# Side-chain changes in a minibinder against a DUF192 protein

The target is a DUF192 domain-containing protein from a Chloroflexota bacterium, and the sequence here may be just one domain of it.

Target sequence: MQDVLRLTKRDGTVVAQPLEVASNFIARGVGLMGRQRLPENGGLLIHDCNGIHMMFMRFPIDAVFVDKANVVLKTYERLLPWVGIVPLVWRADKVAELPVGTIRRHAIKPGDQLLVA

Starting minibinder, 69 residues: QSLLERVADIVFDFFLRQPNPSKKTIRDMKEFARVLEERLEPQYEGERRRVMRKFIEKLREYIAELESQ

In silico complex, binder last:
């Protein structure tokens, strides 16, 4: 079994697995462009990111912006392909792009502590 | 001008334009344009492909402008 990164809440609840990470310029810029879907329970964590756009996307997503300590700052459910834009989230350091429904399923809200493992 | 073209212009102005980008940033923009053109554009058809082509063209023109300064 390969080691797999995951995004969890403090209580151990798995929010996203596998969790992909985008930390270089190209990976952060491309994000999920061109893909047909995320894995059902997966996600993409984009580093050094305080805003996103859905241009060139094929499917909607949930977005969770966090600070450097991975504390949730703001959530956006069901950002639509091509037209969805989040221009700036104050103090955000990263964004987790997740399947639609993830925020609601796990009751993710501002102030929640998330962990990458 | 279509809705998708307007969104693309907003995205370009807000996410790509930067004051005084470094030489590294300009190199990264060039690589991004190459990836969009070679990897992503062929996956689209019709209006979406046309919008992506215009976005890539605009990005290459911007890079040329930065390099002429």
């Amino acid at each position: 079994m390969q080691d797999v990164l995951r995004l969890t809440k403090r209580d151990g609840t798995v929010v996203a697995q596998p969790l992909e990470v985008a930390s270089n310029f190209i990976a952060r810029g491309v994000g999920l462009m061109g893909r047909q879907r995320l894995p059902e329970n997966g996600g993409l964590l984009i580093h050094d990111c305080n805003g996103i756009h859905m241009m060139f996307m094929r499917f909607p997503i949930d977005a969770v912006f966090v600070d450097k300590a991975n504390v949730v700052l703001k959530t956006y459910e069901r950002l639509l392909p091509w037209v969805g834009i989040v221009p700036l989230v104050w103090r955000a350091d990263k964004v987790a792009e997740l399947p639609v429904g993830t925020i609601r399923r796990h009751a993710i809200k501002p102030g929640d502590q998330l962990l990458v493992a | 001008q279509s809705l998708l073209e307007r969104v693309a212009d907003i995205v370009f102005d807000f996410f790509l334009r930067q004051p005084n980008p470094s030489k590294k940033t300009i190199r990264d923009m060039k690589e991004f344009a190459r990836v969009l053109e070679e990897r992503l554009e062929p996956q689209y058809e019709g209006e979406r492909r046309r919008v992506m082509r215009k976005f890539i063209e605009k990005l290459r023109e911007y890079i040329a402008e930065l390099e002429s300064q």

The site on the target has a helical part (Phe25, Ile26, Gly29, Val30) and several loop segments: Met33 and Gly34, a stretch from Gly51 to Arg58, and another from Trp82 to Pro87. Every structure and every effect on binding below is a computational prediction, and none has been measured. Each mutant is made from the running best and compared with it.

## The target's loops

Y44M in the binder greatly weakens predicted binding, so the starting design stays. Binder Tyr44, in the loop after helix 2, hydrogen-bonds to the backbone of target Gly34 and Phe56 and rests against Phe56, Arg58 and Trp82. The mutant cannot be placed reliably on the target, plausibly because methionine has neither the ring nor the hydroxyl.

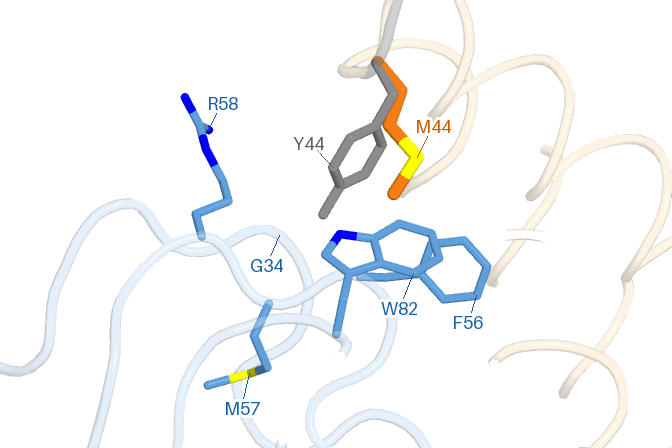
Y44M near target Gly34, Phe56, Arg58 and Trp82, with the old side chain in gray, the new one in orange and target residues in blue. In every panel, a dashed line is a polar contact in that particular model; the text goes by what most predictions agree on, which may be fewer bonds.

Summary for F14N: a neutral change in the prediction, and it is not kept. Binder Phe14, on helix 1, lies against target Pro87, while asparagine finds no lasting partner. That contact appears dispensable here.

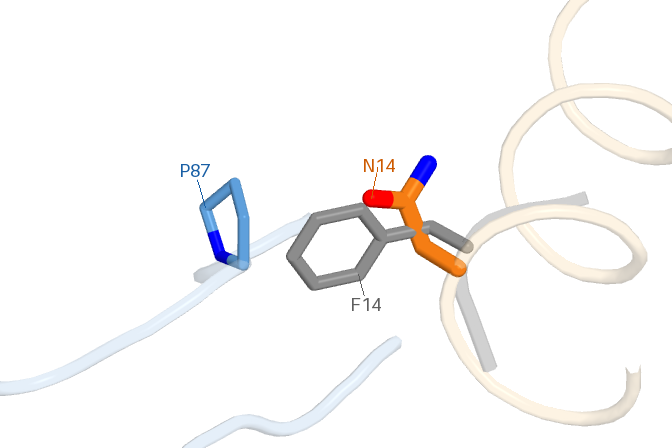
F14N beside target Pro87.

Against the target, the Q43L mutant is predicted to perform better than the running best, and it takes over. At the end of binder helix 2, both residues make a backbone hydrogen bond to target Arg58. Leucine also covers target Gly34, and the gain probably comes from laying a nonpolar side chain on the backbone that glycine leaves exposed.

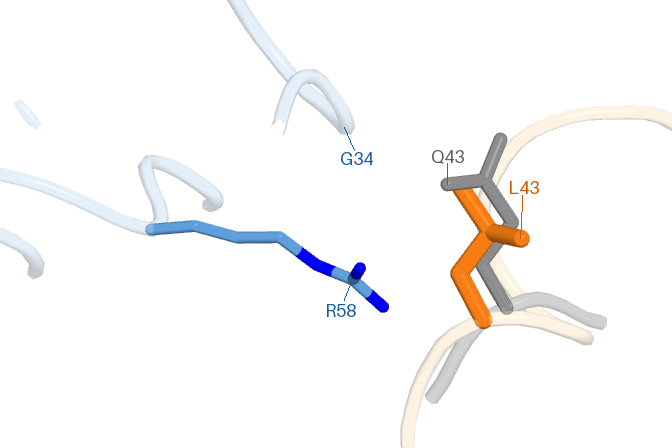
Q43L with target Gly34 and Arg58.

F14I with F55Y likely favors complex formation, and both changes carry forward. Binder Ile14 still touches target Pro87, and binder Tyr55, on helix 3, still meets target Phe56. With the partners unchanged, the contacts do not explain the gain, and neither change can take the credit alone.

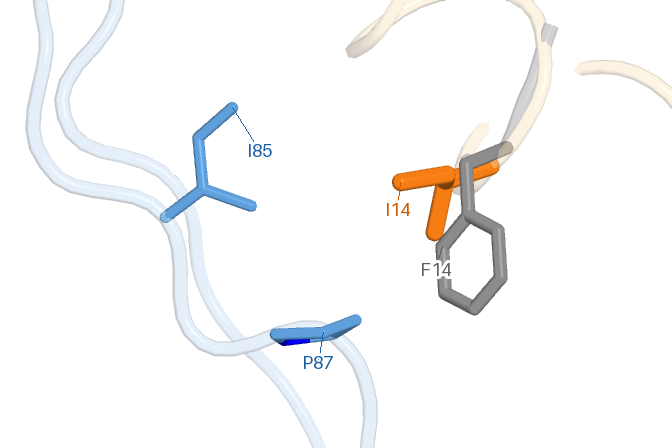
F14I with target Ile85 and Pro87.

F15H with Y55M in the binder sharply weakens modelled binding and is dropped. On helix 1, binder Phe15 spans target Gly51, Ile52, His53 and Ile85. Histidine keeps only Ile52 and His53 of these, though it adds a hydrogen bond to the backbone of target Pro87. The binder's new Met55 still reaches target Phe56, but binder Val11 and Val51 lose target Ile85 and Trp82, respectively. Reduced hydrophobic coverage is a plausible cause, and either change could contribute.

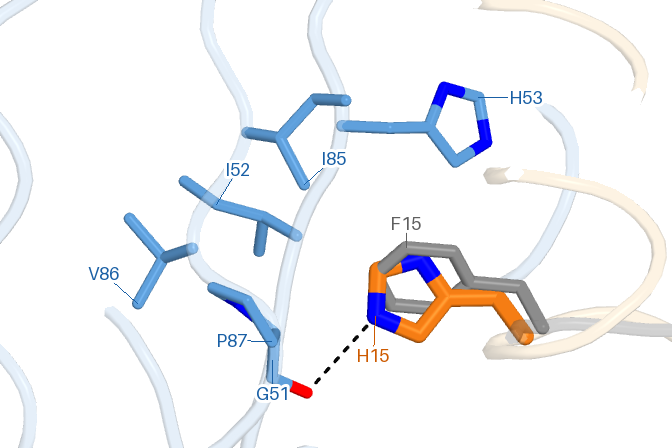
F15H among target Gly51 to His53 and Ile85 to Pro87.

## The target's helical patch and the Trp82 region

Summary for F32G with L43Q: a large predicted setback, so neither is kept. In the running best, binder Phe32 on helix 2 covers target Phe25, Ile26, Gly29 and Val30, whereas glycine only grazes Arg28. Binder Gln43 adds a hydrogen bond to target Arg58 but gives up Gly34, and binder Tyr44 loses its bond to that glycine too. Removing the ring probably leaves a gap and loosens the helix, but the mutant also undoes an earlier gain, so the costs cannot be separated.

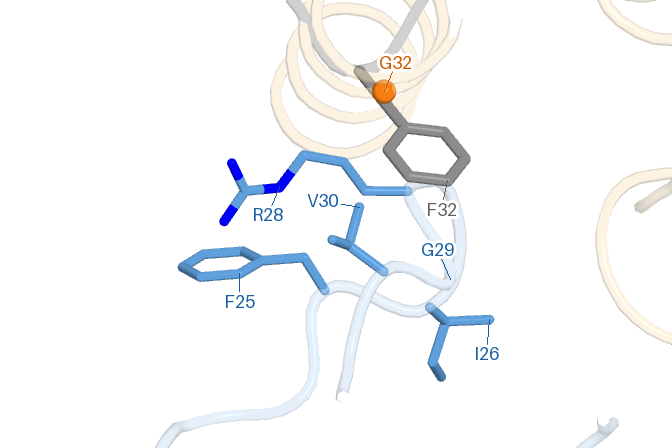
F32G against target Phe25, Ile26, Arg28, Gly29 and Val30.

The L4Y mutant is computed to perform worse than the running best and is set aside. Near the start of binder helix 1, both side chains touch target Trp82. However, binder Tyr44 loses that tryptophan, while binder Tyr55 picks up target Met55. The bulkier ring may disturb how its neighbors fit around Trp82.

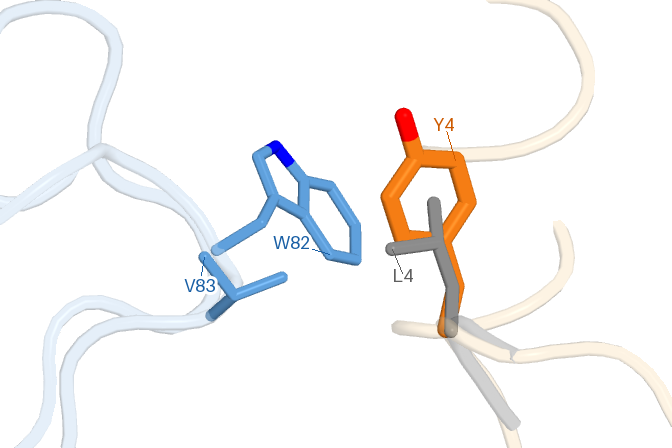
L4Y beside target Trp82 and Val83.

V7F with V51K is predicted to strongly disfavor complex formation, and the running best stands. On helix 1, binder Phe7 keeps target Val83 and trades Met55 for Ile85. On helix 3, binder Val51 sits against target Trp82, but lysine only brushes Trp82 and Phe56. Binder Leu4 loses the tryptophan as well. Crowding by the ring, a charge beside an aromatic patch, or both could be responsible.

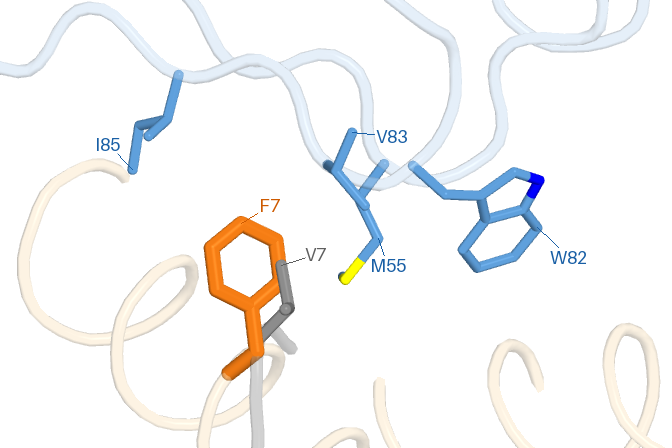
V7F with target Met55, Trp82, Val83 and Ile85.

D28L in the binder leaves predicted binding about as it is and is not adopted. This helix 2 position touches target Phe25 either way. Leucine might seem the better partner for a ring, but binder Phe32 loses its own contact with Phe25, which may cancel any benefit.

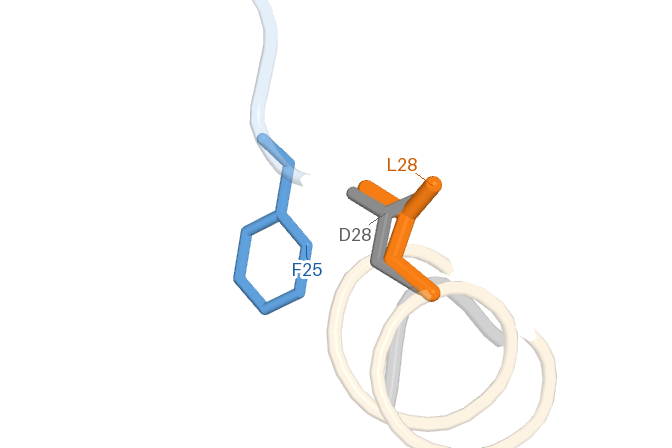
D28L next to target Phe25.

Summary for L40P: a major setback in the prediction, so leucine stays. Binder Leu40 leans on target Met33, and proline holds no consistent contact. Further away, binder Phe32 loses target Phe25 and Ile26, and binder Phe15 loses target Ile85. Proline cannot donate a helical backbone hydrogen bond, so a distorted helix 2 could explain the spread of losses.

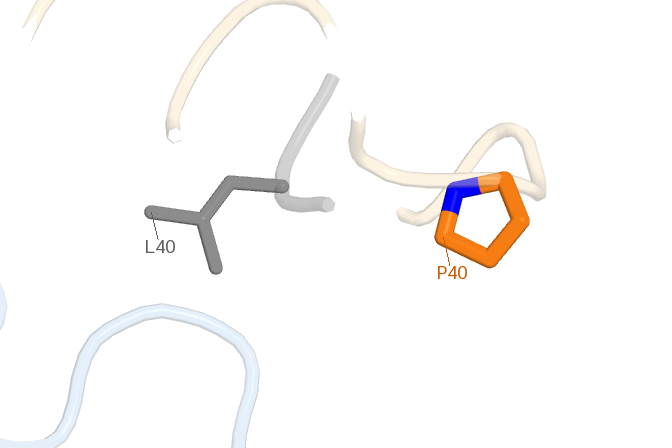
L40P, with the old binder laid onto the new pose.

## Binder helix 1 and its neighbors

The mutant carrying I14W and E31Y is predicted to perform far worse than the running best and is discarded. Binder Trp14 stays on target Pro87 and adds a hydrogen bond to its backbone. On helix 2, binder Tyr31 touches target Ile26 as glutamate does, but binder Phe32 loses that residue. The larger rings may interfere with existing packing, though the contacts hardly account for so large a drop.

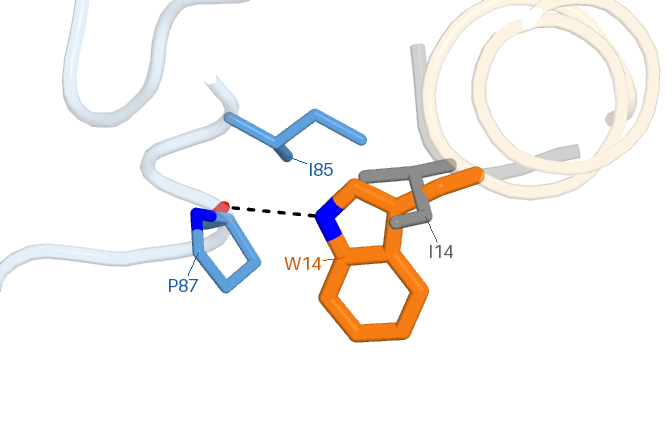
I14W with target Ile85 and Pro87.

V7L likely favors complex formation and joins the running best. Binder Val7 touches target Met55 and Val83, while leucine touches only Val83. Elsewhere, binder Met29 gains target Phe25, binder Val51 gains target Phe56, and binder Tyr44 loses target Arg58. The benefit may come from a small reseating of the binder, or from leucine's greater preference for helices.

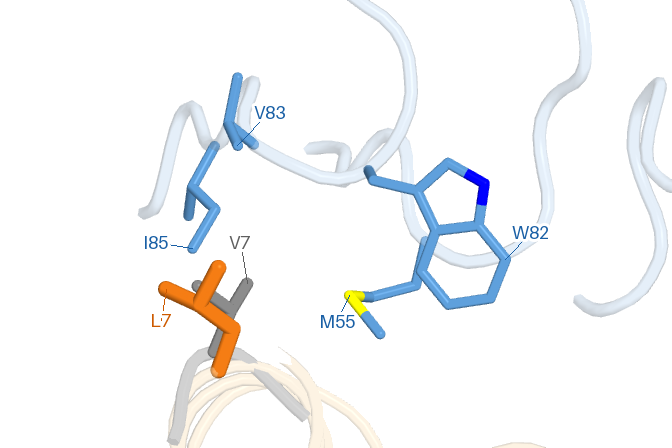
V7L among target Met55, Trp82, Val83 and Ile85.

F15Y in the binder weakens computed binding, so phenylalanine stays. Tyrosine keeps target Gly51, Ile52, His53 and Ile85 and adds hydrogen bonds to the backbone of Ile52 and Val86, but binder Val11 loses target Ile85. A buried hydroxyl has to shed its water, and the new bonds may not repay that cost.

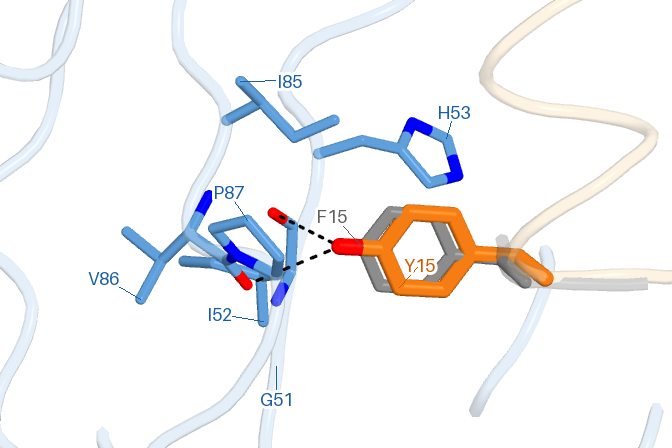
F15Y with target Gly51 to His53 and Ile85 to Pro87.

Summary for L4V with Y44Q: a severe predicted setback, and neither carries forward. Binder Val4 still reaches target Trp82, but binder Gln44 retains none of tyrosine's hold on target Gly34, Phe56 and Trp82. Nearby, binder Leu40 and Leu43 lose target Met33 and Gly34. Given Y44M, the missing tyrosine is the likelier cause, although L4V is not tested alone.

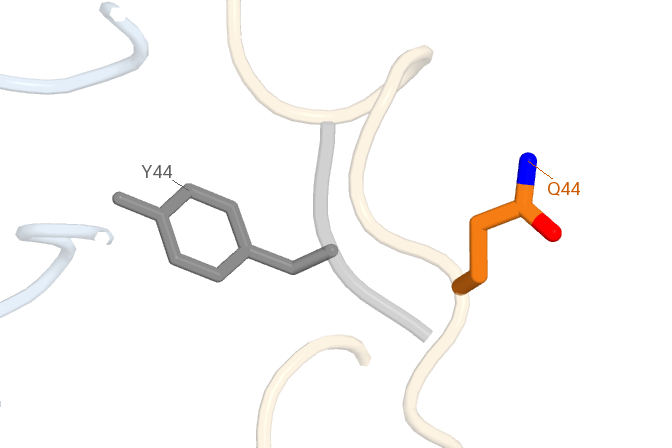
Y44Q, with the old binder superimposed on the new pose.

On its own, the F15H mutant is predicted to perform far worse than the running best and is dropped. Histidine again keeps target Ile52 and His53 while losing Gly51 and Ile85, and binder Val11 again comes off target Ile85. This change could therefore be enough to explain the earlier result with Y55M. Together with F15Y, it suggests that the spot suits a fully nonpolar ring.

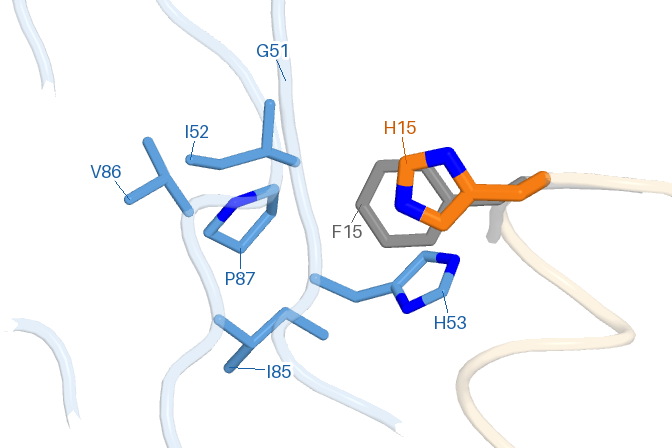
F15H near target Gly51, Ile52, His53 and Ile85.

## Binder helices 3 and 2

R48G with I63V likely favors complex formation, and the pair enters the running best. Both sit on binder helix 3. Arg48 lies against target Trp82, whereas glycine only skims Trp82 and Phe56, and binder position 63 has no persistent target contact before or after. The contacts do not explain the improvement or show which change produces it.

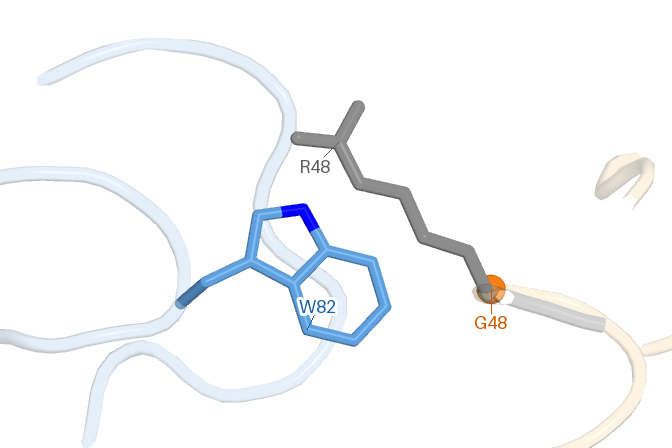
R48G beside target Trp82.

F32Y in the binder leaves expected binding essentially unchanged, and Phe32 is retained. Tyrosine covers the same target residues, Phe25, Ile26, Gly29 and Val30, and adds a hydrogen bond to the Gly29 backbone. The ring seems to do the work, with the hydroxyl merely tolerated.

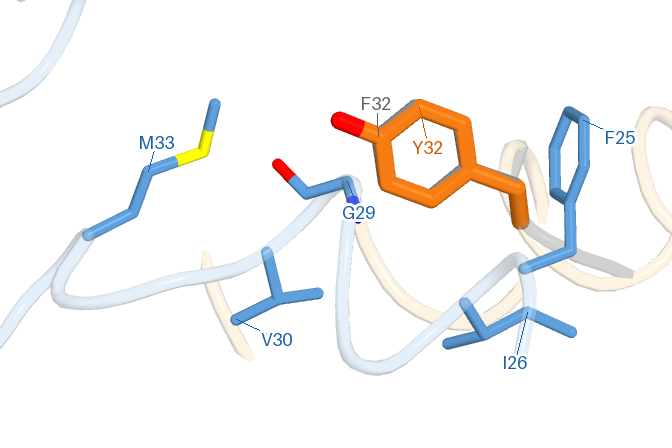
F32Y against target Phe25, Ile26, Gly29, Val30 and Met33.

## The whole interface

The best design overall carries V7L, F14I, Q43L, R48G, F55Y and I63V. It is predicted to be far better than the start, and its interface is modelled with confidence.

Final sequence: QSLLERLADIVFDIFLRQPNPSKKTIRDMKEFARVLEERLEPLYEGEGRRVMRKYIEKLREYVAELESQ

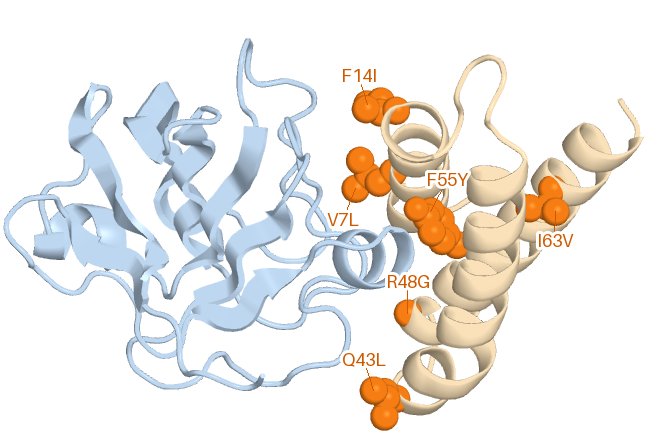
The final complex, with the target in pale blue, the binder in pale orange and side chains that differ from the start as orange spheres.

The predictions favor a largely nonpolar binder face built around aromatic side chains. Binder Tyr44 should both pack against target Phe56 and Trp82 and hydrogen-bond to the Gly34 and Phe56 backbone. Binder position 15 does best with phenylalanine, against target Gly51 to His53 and Ile85. Binder position 32 accepts phenylalanine or tyrosine over the target's helical patch.

Around these, the predictions favor leucine at binder positions 4, 7, 40 and 43, facing target Trp82, Val83, Met33 and Gly34, respectively. Binder Ile14 with Tyr55, and Gly48 with Val63, are supported only as pairs, while binder positions 14 and 28 tolerate some variety.

On the binder, the predictions argue against replacing Tyr44, putting polar groups at 15, proline at 40 or tyrosine at 4. Paired changes also cast suspicion on glycine at 32, lysine at 51 and large rings at 7, 14 and 31, although the original Phe14 is tolerated. An extra hydrogen bond is not enough reason to keep a change, since well-fitted nonpolar packing appears to matter more to predicted binding on this target.